The starting design was a 66-residue minibinder that laid two helices and an N-terminal loop against a bacterial GDP-mannose pyrophosphatase.

Target sequence: MKSDAFGVRASRSVYRGRILDVHEDTVRLPNGSEDVLEIVRHRGAAAVLPLYGPEDCQAGTGPDVVLLRQYRYAAGGTLWEAPAGKLDEGEAPESCAARELEEEAGIKASRLIPVTTLLTTPGFSDERVHLFLATGLQEGRQALEEHEVIECHRMPLAKAVALVLSGDIVDGKTVSLVLMAAIAPAVWGG

Starting binder: MRKYRPLTPRQRELLRDIYVAQMAYLKAEGASEDYLEWYYNGAVSALEDFGYDEEELERFRRRVYR

A model of the two together, with the target as the first chain:
Amino acid sequence: MKSDAFGVRASRSVYRGRILDVHEDTVRLPNGSEDVLEIVRHRGAAAVLPLYGPEDCQAGTGPDVVLLRQYRYAAGGTLWEAPAGKLDEGEAPESCAARELEEEAGIKASRLIPVTTLLTTPGFSDERVHLFLATGLQEGRQALEEHEVIECHRMPLAKAVALVLSGDIVDGKTVSLVLMAAIAPAVWGG
Amino acid sequence: MRKYRPLTPRQRELLRDIYVAQMAYLKAEGASEDYLEWYYNGAVSALEDFGYDEEELERFRRRVYR
Repeated sequence: MKSDAFGVRASRSVYRGRILDVHEDTVRLPNGSEDVLEIVRHRGAAAVLPLYGPEDCQAGTGPDVVLLRQYRYAAGGTLWEAPAGKLDEGEAPESCAARELEEEAGIKASRLIPVTTLLTTPGFSDERVHLFLATGLQEGRQALEEHEVIECHRMPLAKAVALVLSGDIVDGKTVSLVLMAAIAPAVWGG
Repeated sequence: MRKYRPLTPRQRELLRDIYVAQMAYLKAEGASEDYLEWYYNGAVSALEDFGYDEEELERFRRRVYR
């Protein structure tokens, strides 16, 4: 029996800004009690890790990934991030991943491989980030928005893994994508 | 030659174990020796940036590539 027997009894919009959409939901919990929960609604996003495999690399160089250095005020500085962005109205997650990859990194991919859907902060938000690996990479056209402060960096996958282990990569979707690429190379390499 | 802060001994062990598992998986799936060498060499090249010396790289090779 899923949340249909328990769940939302009422929902009240508390704040709606340019970015945040905050509600108070009155919820009947599985133990039968009721509570008022603060929930940040989110329309969803896609994130994509571009991978250069053997067909894209010189012999003996190993796989490379592309990560961004992106400024995040809320994090207190610049982070390593996989290309990512919010879904547009009616947009499929794969289309979003391809669009954001090109806009942010200037890369087109002939193959997008779904990995999983990540819940980023389920304690107070319904945000879902659809995770993809991208292969068959070709040059595309970067189109950054004025407020985006982004640098693209191509690096060996092993280096990205080491940066996760050292704590230099801390963004959740990016940690997830780098480690998934590392532990399941057959998924993207063939 | 960009360098990063050296990995701690525990972090180096975890990275090694990840690559041991990756190589075993690729072998079990029938990956060619050329592909395995390509995959491994990328790792070795990257680790020099994290302070691995020649002895440490050779230990990594012995554990990971065989």

The first helix covered a largely nonpolar surface, from target Leu165 across to Pro185. The second ran from the target loop spanning Gly53 to Pro63 toward the target helix bearing Ala158 and Lys159. All structures and binding changes here were computed predictions rather than measurements.

The first step changed Phe50 to Met at the end of the second helix, where the ring had rested on target Lys159, Ala162 and Leu163. Following this substitution, the binder was predicted to bind more tightly. Met50 kept the first two contacts, and binder Arg5 engaged target Ser166 through Asp168, although binder Asp49 lost its salt bridge to target Lys159. A flexible side chain may have let the binder settle better, and Met50 was kept.

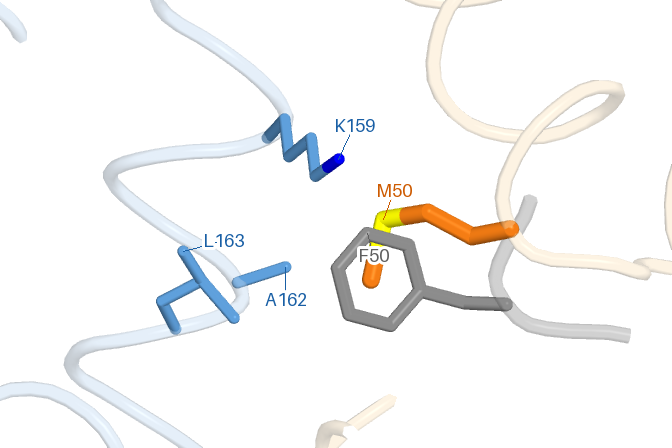
Phe50 to Met beside target Lys159, Ala162 and Leu163, with the old side chain gray, the new one orange and target residues blue. These views use one predicted model apiece and draw its polar contacts as dashes; the description keeps to bonds found in a majority of the models.

Next came Tyr4 to Ala, Tyr35 to Lys and Gly42 to Ser. The tyrosines had touched target Leu163 and Pro54, respectively, while Gly42, midway along the second helix, grazed target Thr61, Gly62 and Pro156. Predicted affinity sank below that of the best design so far. No reliable pose emerged, leaving the blame unassigned.

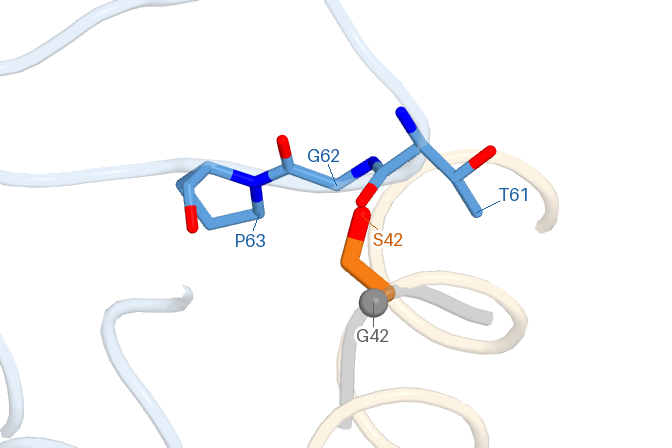
Gly42 to Ser, laid onto the earlier design's pose, near target Thr61, Gly62 and Pro63.

Gly42 to Ser was then combined with Gln11 to Lys and Arg16 to Ile in the first helix. Gln11 had hydrogen-bonded to the backbone of target Leu165, and Arg16 had no lasting contact. Modelled binding was impaired. Lys11 preserved the bond and Ser42 met target Pro156, but contacts shifted around binder Leu7 and Leu15, suggesting a less favorable seating.

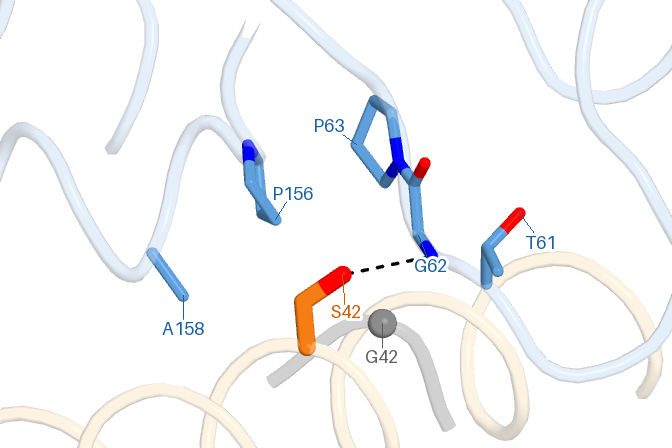
Gly42 to Ser among target Thr61, Gly62, Pro156 and Ala158.

The following step made Gly42 to Ser alone, at its close approach to the target loop. The predicted complex appeared far less stable than the best design so far, with no dependable pose. In this background, even a small side chain may have crowded the loop.

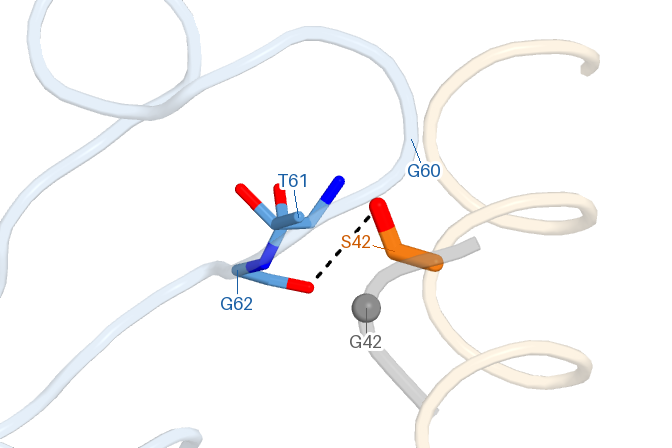
Gly42 to Ser beside target Gly60, Thr61 and Gly62.

Ile18 to Thr altered a first-helix residue that had brushed target Val161 and Leu165. The substitution was predicted to be detrimental to binding. Thr18 made no steady contact, so the larger, nonpolar isoleucine had probably helped cover this hydrophobic patch.

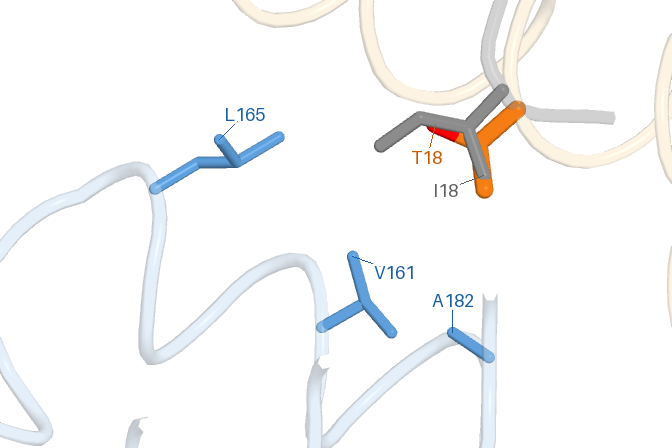
Ile18 to Thr near target Val161, Leu165 and Ala182.

Tyr35 to Lys was then tried alone, early in the second helix, where the ring had leaned on target Pro54. With this change, the binder was expected to bind far more tightly. Lys35 retained that contact and added a salt bridge to target Glu55 and a hydrogen bond to the backbone of target Gly190. Its aliphatic stem and charged tip apparently suited this mixed surface, and it was carried forward.

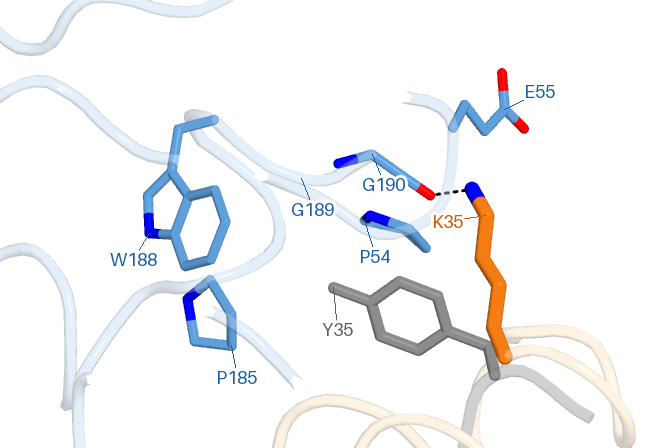
Tyr35 to Lys with target Pro54, Glu55 and Gly190.

Leu26 to Asn and Tyr39 to Ser came together, one on each helix. Both original residues had touched target Pro185, and Tyr39 also met target Pro54 and Pro63. Computed affinity fell far below that of the best design so far, and the binder could not be placed reliably. Small polar groups probably covered these prolines poorly.

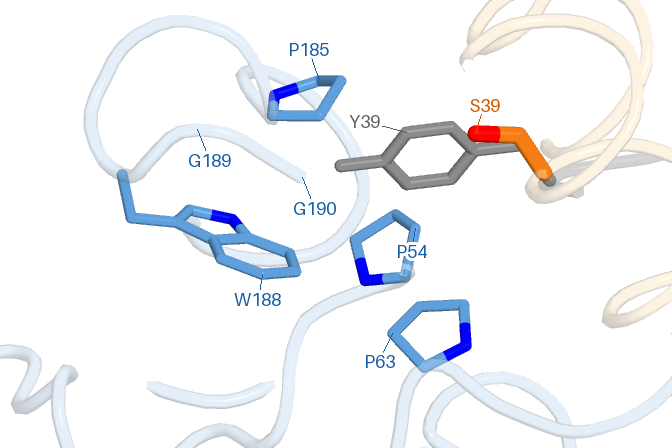
Tyr39 to Ser among target Pro54, Pro63, Pro185 and Trp188.

Gln11 to Lys, now alone, revisited the hydrogen bond to target Leu165. Predicted binding was greatly impaired. That bond survived, while binder Arg5 lost one to target Ser166 and binder Leu7 left target Ala162. Other contacts formed, however, and the balance did not explain so large a drop.

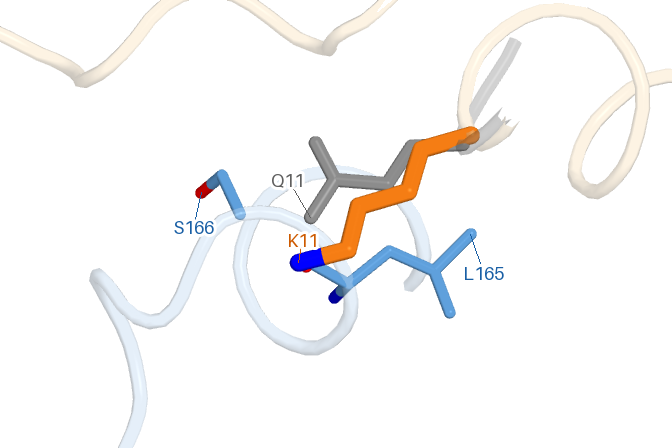
Gln11 to Lys beside target Leu165 and Ser166.

Ala43 to Tyr enlarged a second-helix residue with no regular target partner. The modelled complex appeared about as stable as the best design so far, and the substitution was not kept. Tyr43 only skimmed target Ala158, presumably burying too little surface to matter.

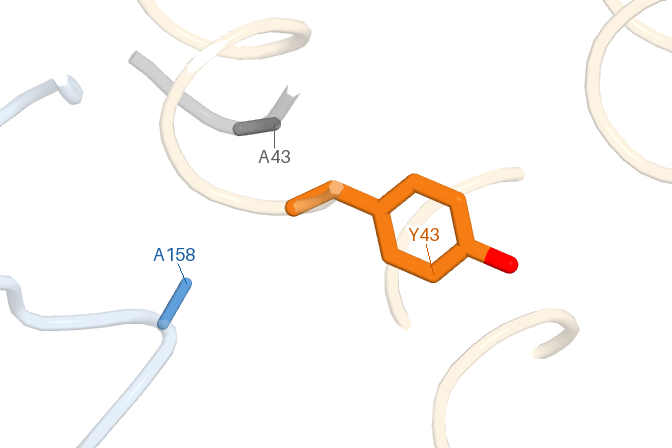
Ala43 to Tyr near target Ala158.

The next step joined Gln11 to Lys, Gly42 to Ser and Ala43 to Tyr. Gln11 had bonded to target Leu165, Gly42 had grazed target Thr61 and Gly62, and Ala43 had stood clear. The combination was predicted to be strongly detrimental. Ser42 gained a hydrogen bond to the backbone of target Ala158, but binder Arg5 and Leu7 suffered the same losses as with Lys11 alone, whose penalty may have persisted.

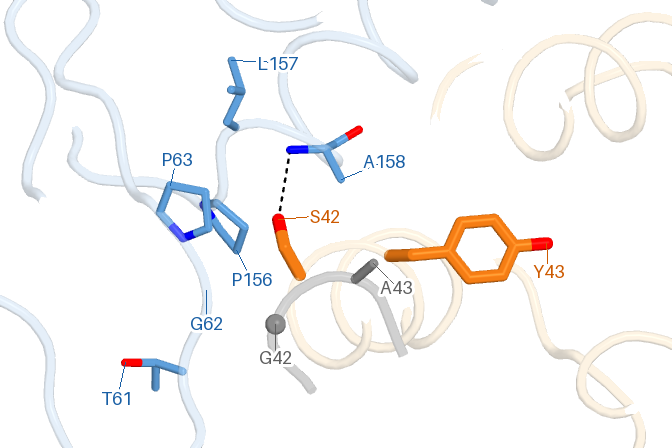
Gly42 to Ser and Ala43 to Tyr with target Thr61, Gly62, Pro156 and Ala158.

Tyr4 to Phe was paired with Leu14 to Tyr. Tyr4, in the binder's loop, had lain against target Lys159 and Leu163, and Leu14, in the first helix, against target Leu165. This binder was expected to bind far less tightly, and its pose was uncertain. Either the missing hydroxyl or the added bulk could have been responsible.

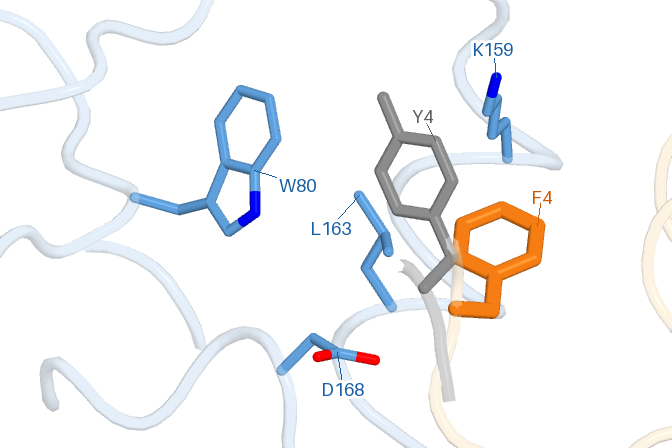
Tyr4 to Phe near target Trp80, Lys159, Leu163 and Asp168.

Gln11 to Lys then returned with Arg16 to Ile, changing the partner of target Leu165 and a residue outside the interface. Predicted affinity rose above that of the best design so far, and both were kept. Lys11 now packed against target Leu165 as well as bonding to it. Since Lys11 alone had fared badly in the same background, Ile16 made the difference despite having no steady contact, perhaps by altering helix packing or offsetting the added positive charge.

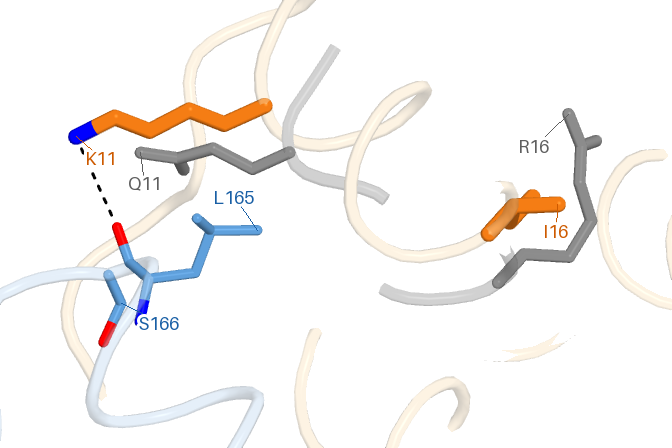
Gln11 to Lys and Arg16 to Ile with target Leu165 and Ser166.

Tyr4 to Ala removed a side chain that now hydrogen-bonded to target Lys159 and also covered target Leu163 and Asp168. Computed binding was impaired. Ala4 scarcely reached the latter two, suggesting that the tyrosine had anchored the binder's loop.

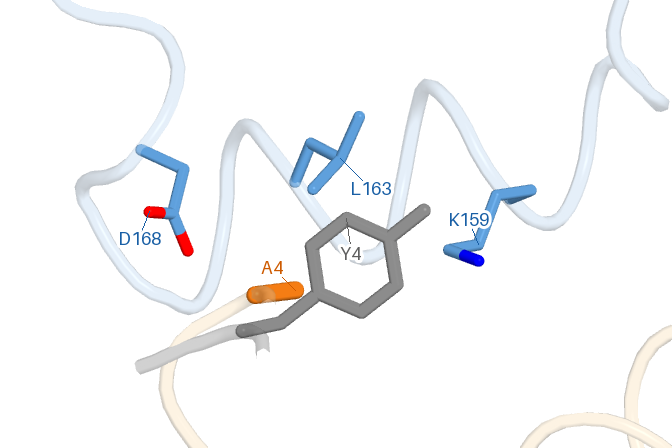
Tyr4 to Ala beside target Lys159, Leu163 and Asp168.

Ile18 to Asn, Asn41 to Gln and Ala46 to Leu followed. Ile18 had lightly touched target Val161 and Leu165; on the second helix, Asn41 had grazed target Gly60 and Thr61, and Ala46 had sat against target Ala158 and Lys159. The predicted complex appeared far less stable, with no trustworthy pose. Polarity at position 18 or crowding at 46 seemed plausible causes, though neither was isolated.

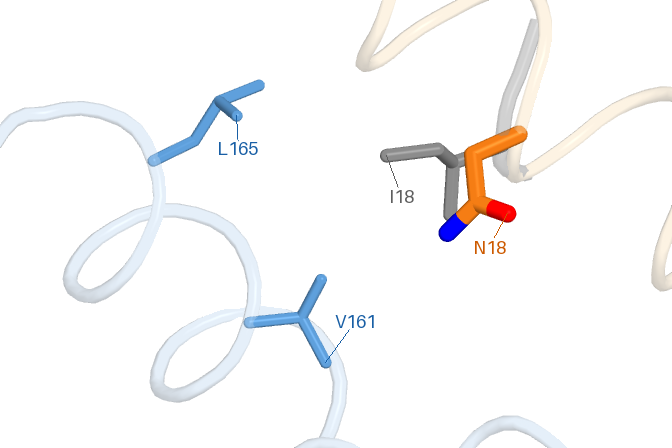
Ile18 to Asn, laid onto the earlier design's pose, near target Val161 and Leu165.

Another step combined Gly42 to Ser, Ala43 to Tyr and Glu48 to Arg on the second helix. Gly42 had skimmed target Thr61, Gly62 and Ala158, Ala43 had just reached that alanine, and Glu48 had no steady partner. The set was predicted to be beneficial and was carried forward. Ser42 settled on target Thr61 and Tyr43 on target Ala158, while Arg48 stayed free. Serine's earlier cost therefore seemed to depend on its surroundings, and no single substitution could take the credit.

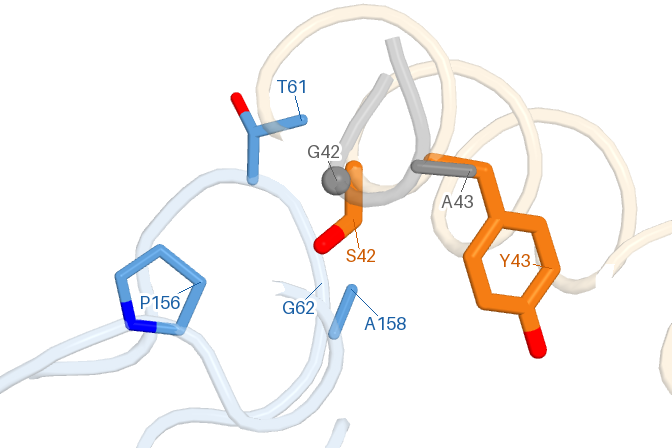
Gly42 to Ser and Ala43 to Tyr beside target Thr61, Gly62, Pro156 and Ala158.

Lys35 to Glu reversed the charge of the residue touching target Pro54 and bonding to target Gly190. Afterward, the binder was predicted to bind far less tightly. Glu35 held neither contact, probably because a carboxylate could not donate that hydrogen bond and was repelled by target Glu55.

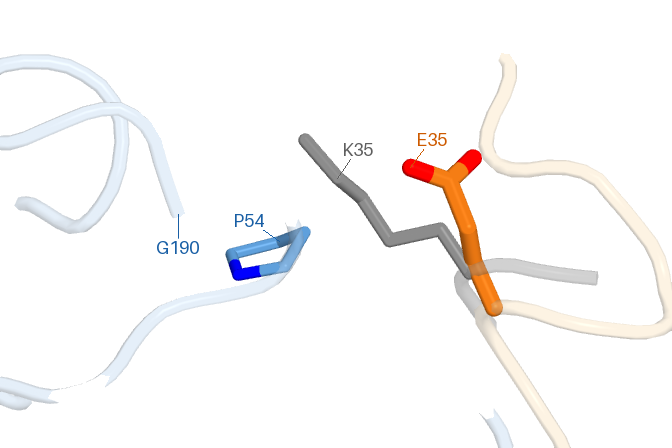
Lys35 to Glu near target Pro54 and Gly190.

Leu26 to Phe, Tyr39 to Phe and Asp49 to Asn were made together. Leu26 had brushed target Pro185, Tyr39 had rested on target Pro63 and Gly190, and Asp49 had again formed a salt bridge with target Lys159. Modelled affinity sank far below that of the best design so far, leaving no well-defined pose. Extra bulk, the lost hydroxyl or the lost charge could each have contributed.

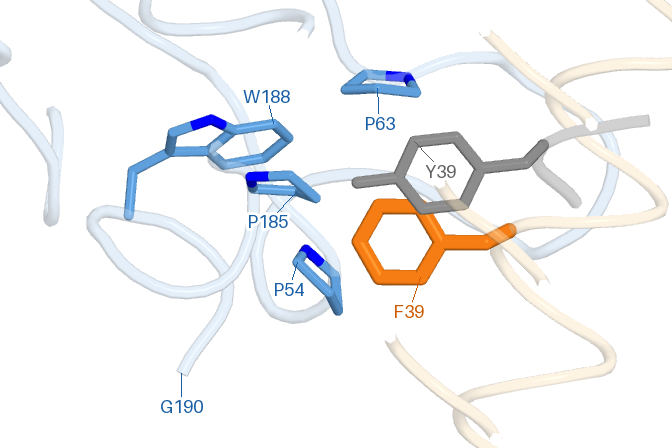
Tyr39 to Phe among target Pro54, Pro63, Pro185 and Gly190.

Lys11 to Gln restored the original residue where lysine had packed against and bonded to target Leu165. Predicted binding was impaired, so lysine stayed. Gln11 made the same contacts, which left the preference unexplained, though it fitted the idea that lysine was favored alongside binder Ile16.

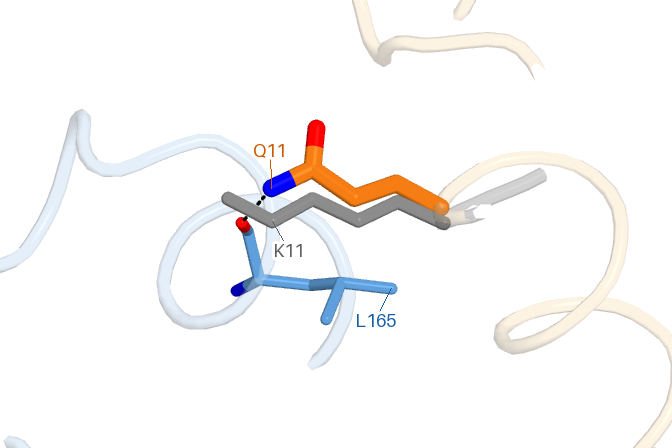
Lys11 to Gln beside target Leu165.

The best design overall carried Lys11, Ile16, Lys35, Ser42, Tyr43, Arg48 and Met50. It had a confidently modelled interface and was predicted to bind far better than the start.

Final binder: MRKYRPLTPRKRELLIDIYVAQMAYLKAEGASEDKLEWYYNSYVSALRDMGYDEEELERFRRRVYR

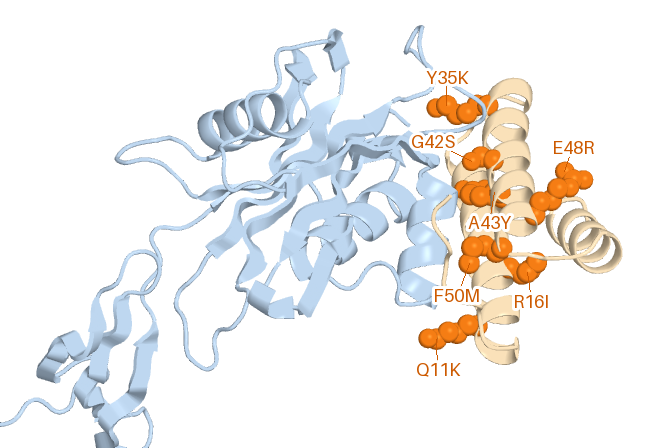
The whole final complex, with the target pale blue, the binder pale orange and side chains that differ from the start as orange spheres.

Taken together, the predictions favored nonpolar coverage of the target helix from Ala158 to Leu165, supplied by binder Leu7, Leu14, Leu15, Ala46 and Met50, with isoleucine preferred over threonine at 18. Binder position 35 gave the clearest signal: a long, positive hydrogen-bond donor suited target Pro54, Glu55 and Gly190, and an acid was to be avoided. Tyrosine was preferred over alanine at binder position 4, while binder Tyr25, Trp38 and Tyr39 covered the target's prolines, although the first two were never varied.

Grouped substitutions argued more tentatively against bulk at binder positions 14 and 46, small polar residues at 26 and 39, and loss of the charge at 49. Lys11 and Ser42 were each disfavored when introduced alone and appeared in improved designs only with other changes, so the predictions supported keeping them with those companions.